User: The target is a HEPN domain-containing protein from Bacteroidota, possibly just one domain of it.

Target sequence: MTDDYREYIGQWFEKADHDIIAAKSLIEIRPLILDVACFHCQQAVEKYLKAFLVYKEVDFEKTHNIRLLQNKCAAMDADFSQLDFKNLNTFAVDARYPDFISPSVEEAKEYLIIAEKIKELVISKVKLA

Starting nanobody, numbered sequentially along the chain: QVQLVESGGGLVQPGGSLRLSCAASGFKLFIYDLYWVRQAPGKGPEWLSHMGRFRGTTKYTDSVKGRFTISRDNAKNTLYLQMNSLKPDDTAVYYCVAESDGFGPSEYWGQGTQVTVSS

Co-folded model of the target and the binder:
């Protein structure tokens, strides 16, 4: 892997980790802004899956659809096939649903656990050093 | 500072060949969707060839398939178009285009290079 590829993948990791940090903070601050926390969880998952596809040199569409990205990842490594994102993708666009109901704290924490699990999986598969 | 610069155009006889170059500066080509586009006098732009990001899967419009070959040299950060069996109908200004849906700006165009196919 060239230095340019390594740097580009590192940029995806950095941006995805910023989303994790944002989600953690939003679950802890008051007032609670849990729909935005889950948005950042969705963004983190999206970016980590895209980083894995860059590592595998697999192109992908401009999309927020994490199931589509998961299917591409699973074609390269079956460990991605068993991931369950539940309803995380509904947060991809904040104002998408006119009657959007904010998630509970329990739901937001669950999505954060999902995002961290994806982070750990992708980091374990991608060798930057 | 971000720039695409085409070169290699010129006057060529029918049946001849030319190789166009598109040198990029300020960004890395491999993270962009890459295109060659031509515009003949009095016509709209024709999108001739596409190279996908990373592995660089290639596609061509029917009018150039089999005659033109898109390629990329990542070390030189340069895109190429090898044009063989040139015809008078290939006379146009040729542009390279880099399109991103990632971090950088969404689209860059070069200034173009003239190709004239005439006896």
């Amino acid at each position: 892997m060239t230095d340019d590829y390594r740097e580009y993948i590192g940029q995806w990791f950095e941006k995805a980790d910023h989303d994790i940090i944002a989600a953690k903070s939003l679950i802890e601050i008051r007032p609670l802004i849990l729909d935005v926390a889950c948005f950042h969880c969705q963004q983190a998952v999206e970016k980590y899956l895209k980083a894995f596809l860059v590592y595998k040199e697999v192109d992908f569409e401009k999309t927020h659809n994490i199931r589509l990205l998961q299917n591409k990842c699973a074609a390269m490594d079956a460990d991605f096939s068993q991931l369950d994102f539940k309803n995380l993708n509904t947060f991809a666009v904040d104002a998408r649903y006119p009657d959007f109901i904010s998630p509970s704290v329990e739901e937001a924490k669950e999505y954060l656990i999902i995002a961290e699990k994806i982070k750990e999986l992708v980091i374990s598969k991608v060798k930057l050093a | 500072q971000v720039q695409l610069v085409e070169s290699g155009g010129g006057l060529v006889q029918p049946g001849g060949s030319l190789r166009l170059s598109c040198a990029a500066s300020g960004f890395k080509l491999f993270i962009y969707d890459l295109y060659w586009v031509r515009q003949a006098p009095g016509k709209g732009p024709e999108w001739l060839s596409h190279m996908g990001r990373f592995r660089g899967t290639t596609k061509y419009t029917d009018s150039v398939k089999g005659r033109f070959t898109i390629s990329r040299d990542n070390a030189k950060n340069t895109l190429y178009l090898q044009m063989n069996s040139l015809k008078p109908d290939d006379t146009a200004v040729y542009y390279c285009v880099a399109e991103s849906d990632g971090f950088g700006p969404s689209e860059y165009w070069g200034q173009g290079t003239q190709v004239t196919v005439s006896s």

Every structure and every effect on binding here is predicted by computation, not measured.

What verdict would you give Ser100Asn, Gly102Asp and Pro105Glu, all in the nanobody's CDR3?

Reply: Neutral; predicted binding is flat, so the starting design remains the reference. None of the old residues has a steady contact. Asp102 now hydrogen-bonds to the target's Tyr8 and rests against its Trp12, while Asn100 grazes Tyr8 and Glu105 finds no lasting partner. Elsewhere, the binder's Arg53 loses its salt bridge to the target's Asp59, which may help offset the gains.

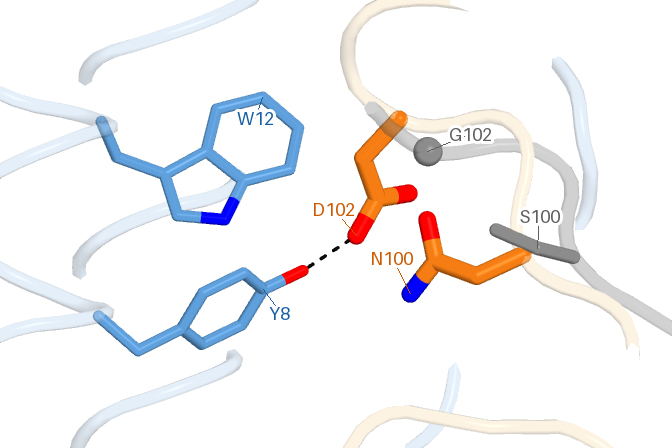
Gly102Asp and Ser100Asn beside Tyr8 and Trp12, with old side chains gray, new ones orange and target residues blue. The close-ups each come from a single predicted structure, whose polar contacts are dashed; the text follows the consensus of the predictions, so the two can differ.

User: Do Gly102Asp and Pro105Glu on their own give better affinity than the reference has?

Reply: Yes, better predicted affinity, and this becomes the reference. Asp102 again hydrogen-bonds to the target's Tyr8, and lies against both that ring and Trp12. A carboxylate is a natural partner for a tyrosine hydroxyl, and Glu105 still has no steady contact, so Asp102 is the likelier contributor. Comparing the two rounds suggests that Ser100Asn is a handicap in this background.

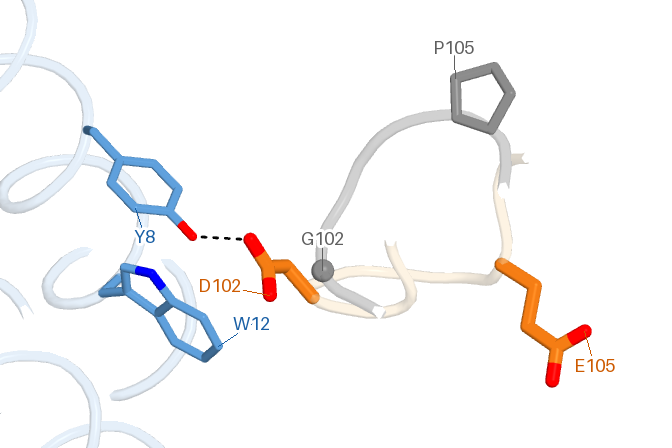
Gly102Asp and Pro105Glu, with the target's Tyr8 and Trp12.

User: Would Phe30Ala in CDR1, with Ser100Asn and Asp101Asn, tighten or loosen the grip?

Reply: Tighten it, by prediction, and all three are carried forward. Phe30 lies against the target's Asp4 and Tyr5; Ala30 keeps the Asp4 contact and forms a backbone hydrogen bond to Tyr5. Asn100 now hydrogen-bonds to Tyr8, while Asn101 only brushes the Lys62 that Asp101 leans on. The pose shifts, and the binder's Asp102 gains a backbone hydrogen bond to the target's Lys50. Removing a bulky ring may let the loops settle differently, though no single mutation can take the credit.

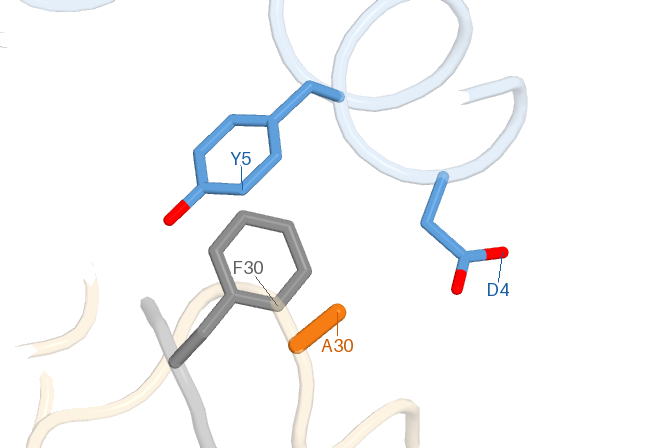
Phe30Ala beside the target's Asp4 and Tyr5.

User: How would you rate Asn100Ser with Phe103Leu?

Reply: Strongly unfavourable; predicted binding drops far below the reference. The variant cannot be placed reliably, so only the old contacts offer clues. Asn100 hydrogen-bonds to the target's Tyr8, and Phe103, in CDR3, nestles among Tyr8, Trp12, Lys47 and Lys50. Aromatic rings and long lysine side chains suit a broad, flat ring, which leucine may imitate poorly.

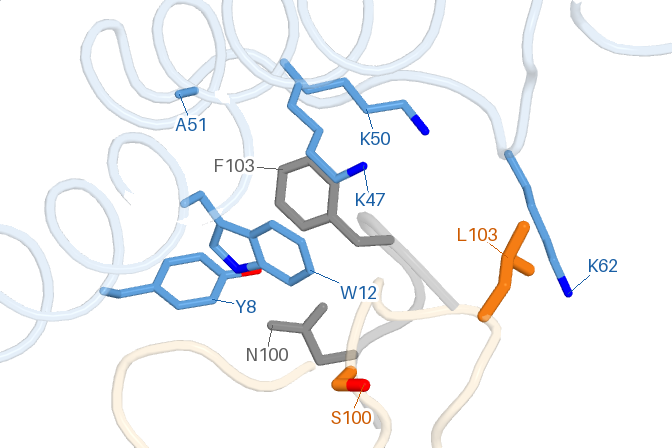
Phe103Leu and Asn100Ser overlaid on the earlier pose, near the target's Tyr8, Trp12, Lys47 and Lys50.

User: Do Ile31Tyr, Phe54Trp and Asp102Gln improve affinity?

Reply: No, predicted affinity is much poorer, and no dependable binding geometry emerges. In the reference, Ile31 of CDR1 sits against the target's Tyr5 and Tyr8, and Phe54 of CDR2 against Tyr5, Val54, Glu57, Val58 and Asp59. Larger rings could crowd both spots, while glutamine changes the reach and charge of the group that bonds to Tyr8.

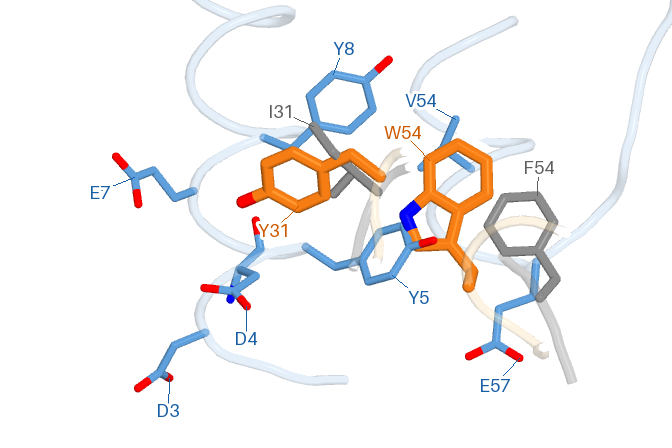
Phe54Trp and Ile31Tyr overlaid on the earlier pose, with target residues including Tyr5, Tyr8, Val54 and Glu57.

User: What would Lys28Arg, Thr57Asp and Gly104Glu, one in each CDR, do to the grip?

Reply: They are predicted to tighten it, making this the new reference. Lys28 forms salt bridges with the target's Asp4 and Glu7, whereas Arg28 keeps only the one to Asp4. Asp57, like the threonine it replaces, has no steady contact, and Glu104 just reaches the target's Trp12, which glycine does not. The binder's Ile31 also picks up Asp4. These small changes do not clearly explain the gain.

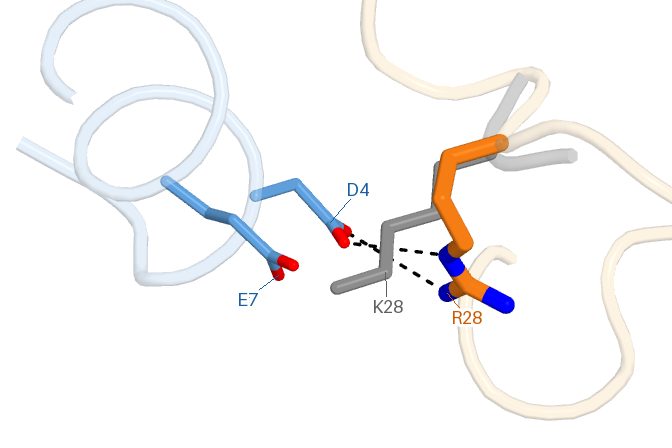
Lys28Arg with the target's Asp4 and Glu7.

User: What is your verdict on Ala30Thr with Phe103Leu?

Reply: Unfavourable; predicted binding falls steeply. Thr30 keeps the backbone bond to the target's Tyr5 and adds a hydrogen bond to Asp4, which looks harmless. But where Phe103 fits against Tyr8, Trp12, Lys47, Lys50 and Ala51, Leu103 only skims Tyr8, Trp12 and Lys62. The binder's Asp102 also loses its bond to Lys50, and Glu105 the salt bridge it has with Lys62 in the reference. The likely reading is that CDR3 loosens without its ring.

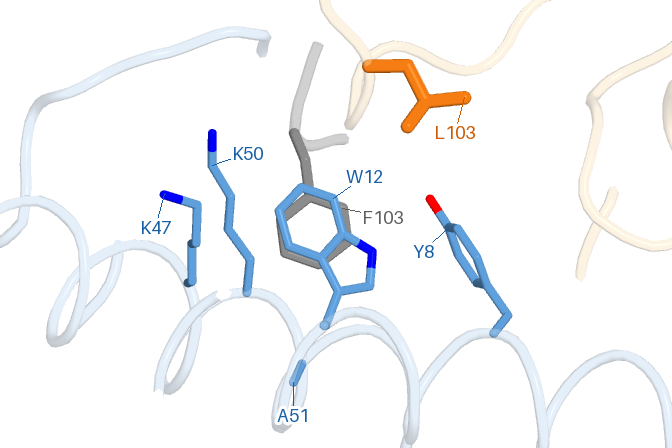
Phe103Leu among the target's Tyr8, Trp12, Lys47, Lys50 and Ala51.

User: Does Phe103Lys with Glu104Ile beat the reference on affinity?

Reply: No, the computed affinity is far poorer. Lys103 still lies along the target's Tyr8 and Trp12 but gives up Lys47, Lys50 and Ala51, plausibly because like charges repel. Ile104 trades a faint touch on Trp12 for contacts with Lys62, Thr63 and His64, including a backbone hydrogen bond to Lys62. Those additions do not rescue the variant, which also loses the bond from the binder's Ala30 to the target's Tyr5.

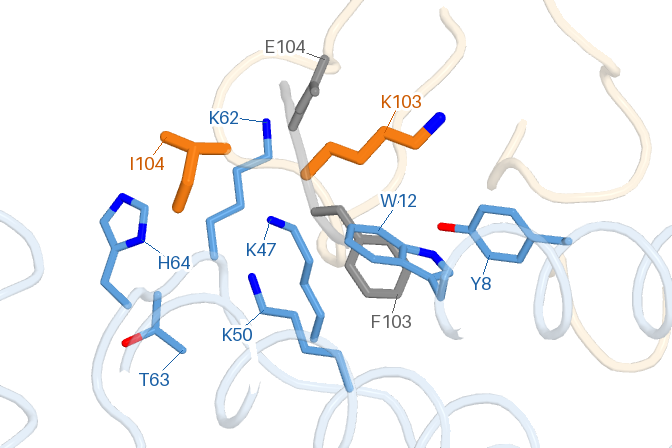
Phe103Lys and Glu104Ile, with the target's Tyr8, Trp12, Lys47, Lys50, Lys62, Thr63 and His64.

User: Would Ala30Gln and Glu104Asp tighten or loosen the hold?

Reply: Loosen it greatly, according to the prediction, which leaves the nanobody's placement uncertain. Ala30 sits close against the target's Asp4 and Tyr5, where glutamine might disturb the fit. Glu104 has only a slight contact with Trp12, though shortening it could affect the loop's shape. The contacts do not settle which matters.

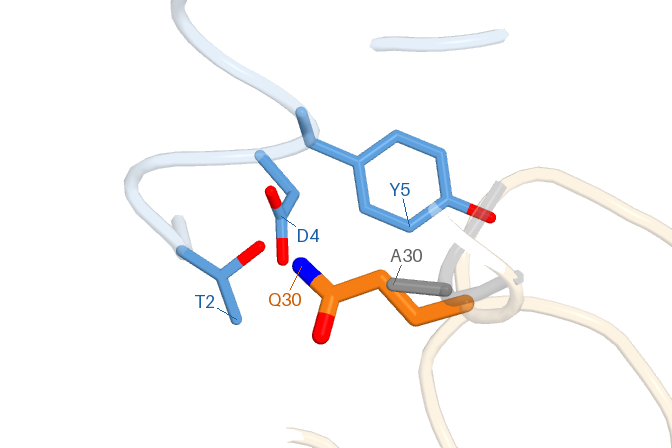
Ala30Gln overlaid on the earlier pose, beside the target's Thr2, Asp4 and Tyr5.

User: How do you judge Ala30Phe with Phe103Leu?

Reply: Unfavourable; predicted binding goes sharply down, with no trustworthy arrangement of the complex. This restores the original ring beside the target's Asp4 and Tyr5 while removing the one beside Trp12. Since earlier designs accommodate Phe30, Leu103 is the stronger suspect, although the shifted pose may also leave less room at position 30.

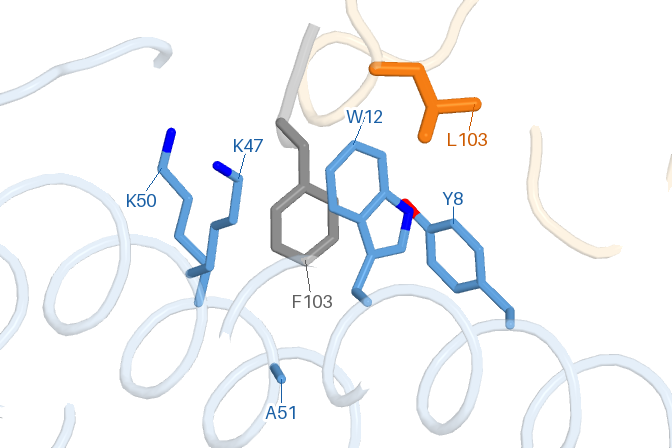
Phe103Leu overlaid on the earlier pose, among the target's Tyr8, Trp12, Lys47, Lys50 and Ala51.

User: Is affinity any better with Asp102Phe and Phe103Val?

Reply: No, it is predicted to be much weaker, and the model finds no convincing fit. The ring effectively moves one position along CDR3. Phe102 cannot reproduce aspartate's side-chain hydrogen bond to the target's Tyr8, and valine is probably too short to span the patch from Trp12 to Ala51.

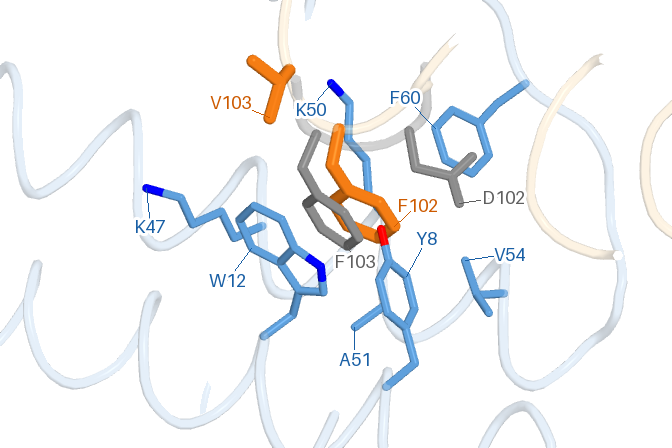
Asp102Phe and Phe103Val, with the target's Tyr8, Trp12, Lys47, Lys50, Ala51, Val54 and Phe60.

User: Do Phe54His and Phe103Asn firm up or relax the grip?

Reply: They relax it severely in the prediction, and the binding mode is unresolved. Both phenylalanines cover largely nonpolar surface, Phe54 around the target's Tyr5, Val54 and Val58, and Phe103 around Tyr8 and Trp12. Smaller, more polar side chains would be expected to gain less from burial there.

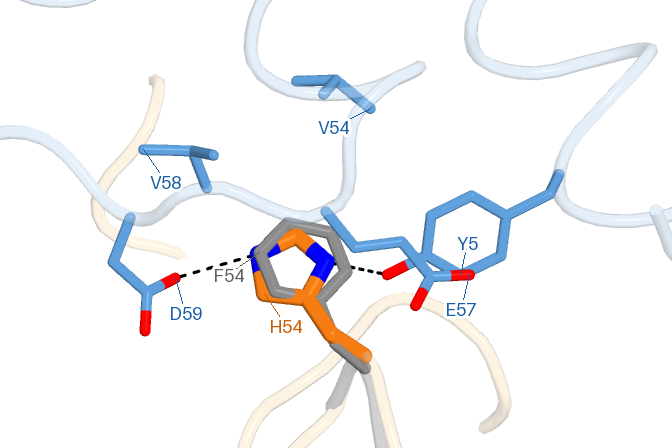
Phe54His with the target's Tyr5, Val54, Glu57, Val58 and Asp59.

User: What verdict goes to Arg53Ile, in CDR2, with Asp102Phe?

Reply: Unfavourable; modelled binding declines by a wide margin. Arg53 makes a backbone hydrogen bond to the target's Tyr5, whereas Ile53 merely brushes Tyr5 and Asp59. Phe102 keeps the backbone bond to Lys50 and lies against Tyr8, Val54 and Phe60, but the hydrogen bond to Tyr8 is gone. Extra hydrophobic contact apparently fails to repay the lost polar links.

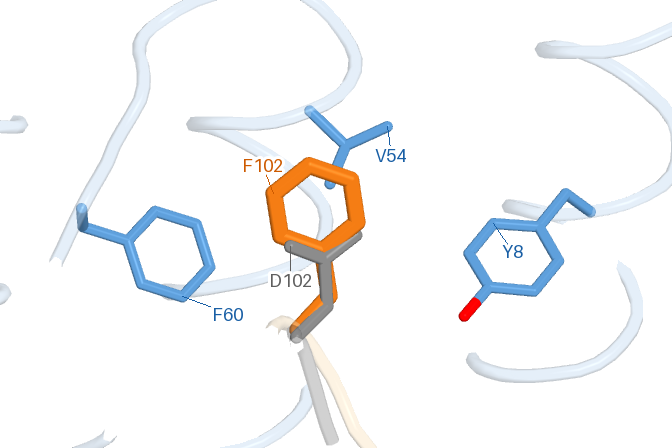
Asp102Phe with the target's Tyr8, Val54 and Phe60.

User: Do Arg53Glu and Phe54Tyr raise affinity above the reference?

Reply: No, predicted affinity is far lower, with no clear docking position. Arg53 bonds to the target's Tyr5, and its neighbour Phe54 touches the acidic Glu57 and Asp59. Reversing the charge so near that loop could cause repulsion, and tyrosine's hydroxyl may not fit where the plain ring does.

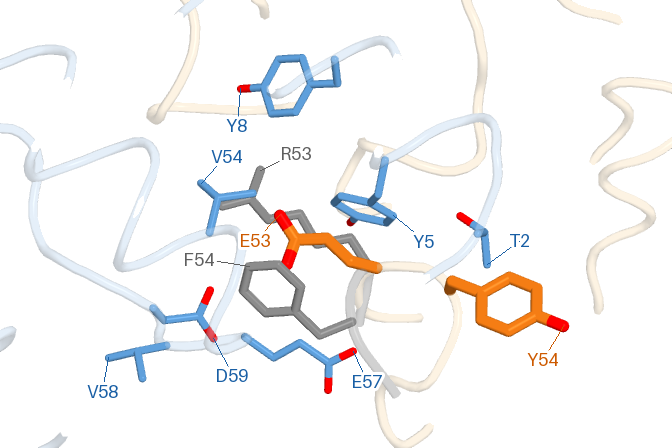
Phe54Tyr and Arg53Glu overlaid on the earlier pose, with target residues including Tyr5, Val54, Glu57 and Asp59.

User: Would Ile31Leu, Asn100Val and Asn101Ser make the grip tighter or looser?

Reply: Much looser, by prediction. Leu31 touches the same target residues as isoleucine: Asp4, Tyr5 and Tyr8. Val100 cannot make asparagine's hydrogen bond and only grazes Tyr8, while Ser101 drops a marginal contact with Lys62. The binder's Arg53 also loses its bond to Tyr5. The missing hydrogen bonds are a plausible cause, though leucine's different branching may contribute.

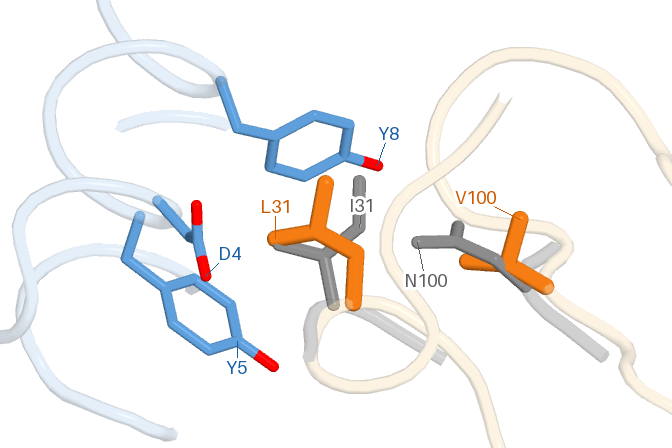
Ile31Leu and Asn100Val with the target's Asp4, Tyr5 and Tyr8.

User: Where do you come down on Ala30Asp, Ile31Asn and Phe103Leu?

Reply: Unfavourable; predicted binding plunges, and the nanobody has no reliable placement. Asp30 would put a negative charge where alanine touches the target's Asp4, and Asn31 a polar group where isoleucine meets Tyr5 and Tyr8. Leu103 again removes the ring beside Trp12. Any of these could be responsible.

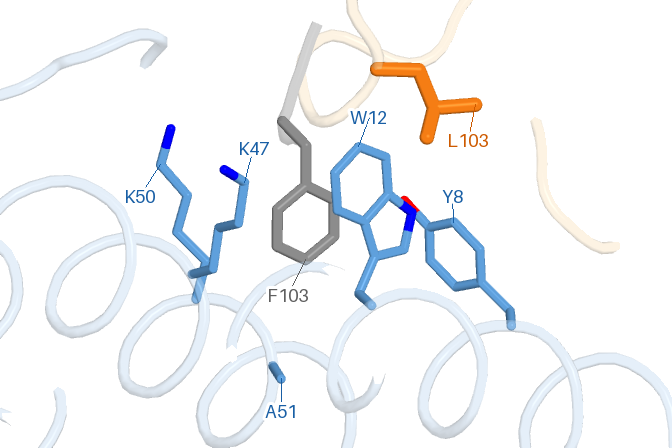
Phe103Leu overlaid on the earlier pose, near the target's Tyr8, Trp12, Lys47, Lys50 and Ala51.

User: Which design is best overall?

Reply: The reference from round six, carrying Lys28Arg, Phe30Ala, Thr57Asp, Ser100Asn, Asp101Asn, Gly102Asp, Gly104Glu and Pro105Glu. It is predicted to bind far better than the start, with moderate confidence in its interface.

Its sequence: QVQLVESGGGLVQPGGSLRLSCAASGFRLAIYDLYWVRQAPGKGPEWLSHMGRFRGDTKYTDSVKGRFTISRDNAKNTLYLQMNSLKPDDTAVYYCVAENNDFEESEYWGQGTQVTVSS

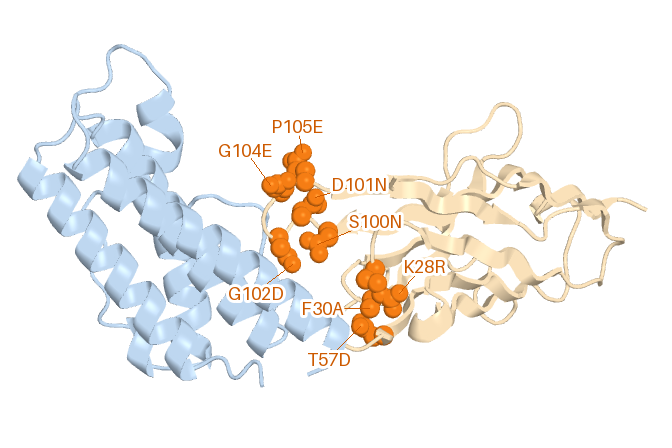
The whole final complex, with the target pale blue, the binder pale orange and side chains that differ from the start as orange spheres.

User: What does this target want from a binder?

Reply: The predictions favour two aromatic anchors: the binder's Phe103 against the target's Tyr8, Trp12, Lys47, Lys50 and Ala51, and its Phe54 against Tyr5, Val54 and the Glu57 to Asp59 loop. Every variant replacing either fares far worse, although each carries other mutations too.

Around these, they favour hydrogen-bonding side chains at binder positions 100 and 102, Asn and Asp, facing the target's Tyr8. In CDR1, a small Ala30 and a nonpolar Ile31 suit the helix bearing Asp4, Tyr5 and Tyr8. The binder's Arg53 adds a backbone bond to Tyr5, and its Arg28 and Glu105 complement the charges of the target's Asp4 and Lys62.

They argue against swapping either anchor, putting hydrophobic residues in place of the Tyr8 hydrogen bonds, enlarging position 30, or adding negative charge at positions 30 and 53, near acidic parts of the target. Because the mutations come in groups, these preferences are inferences about the side chains working together.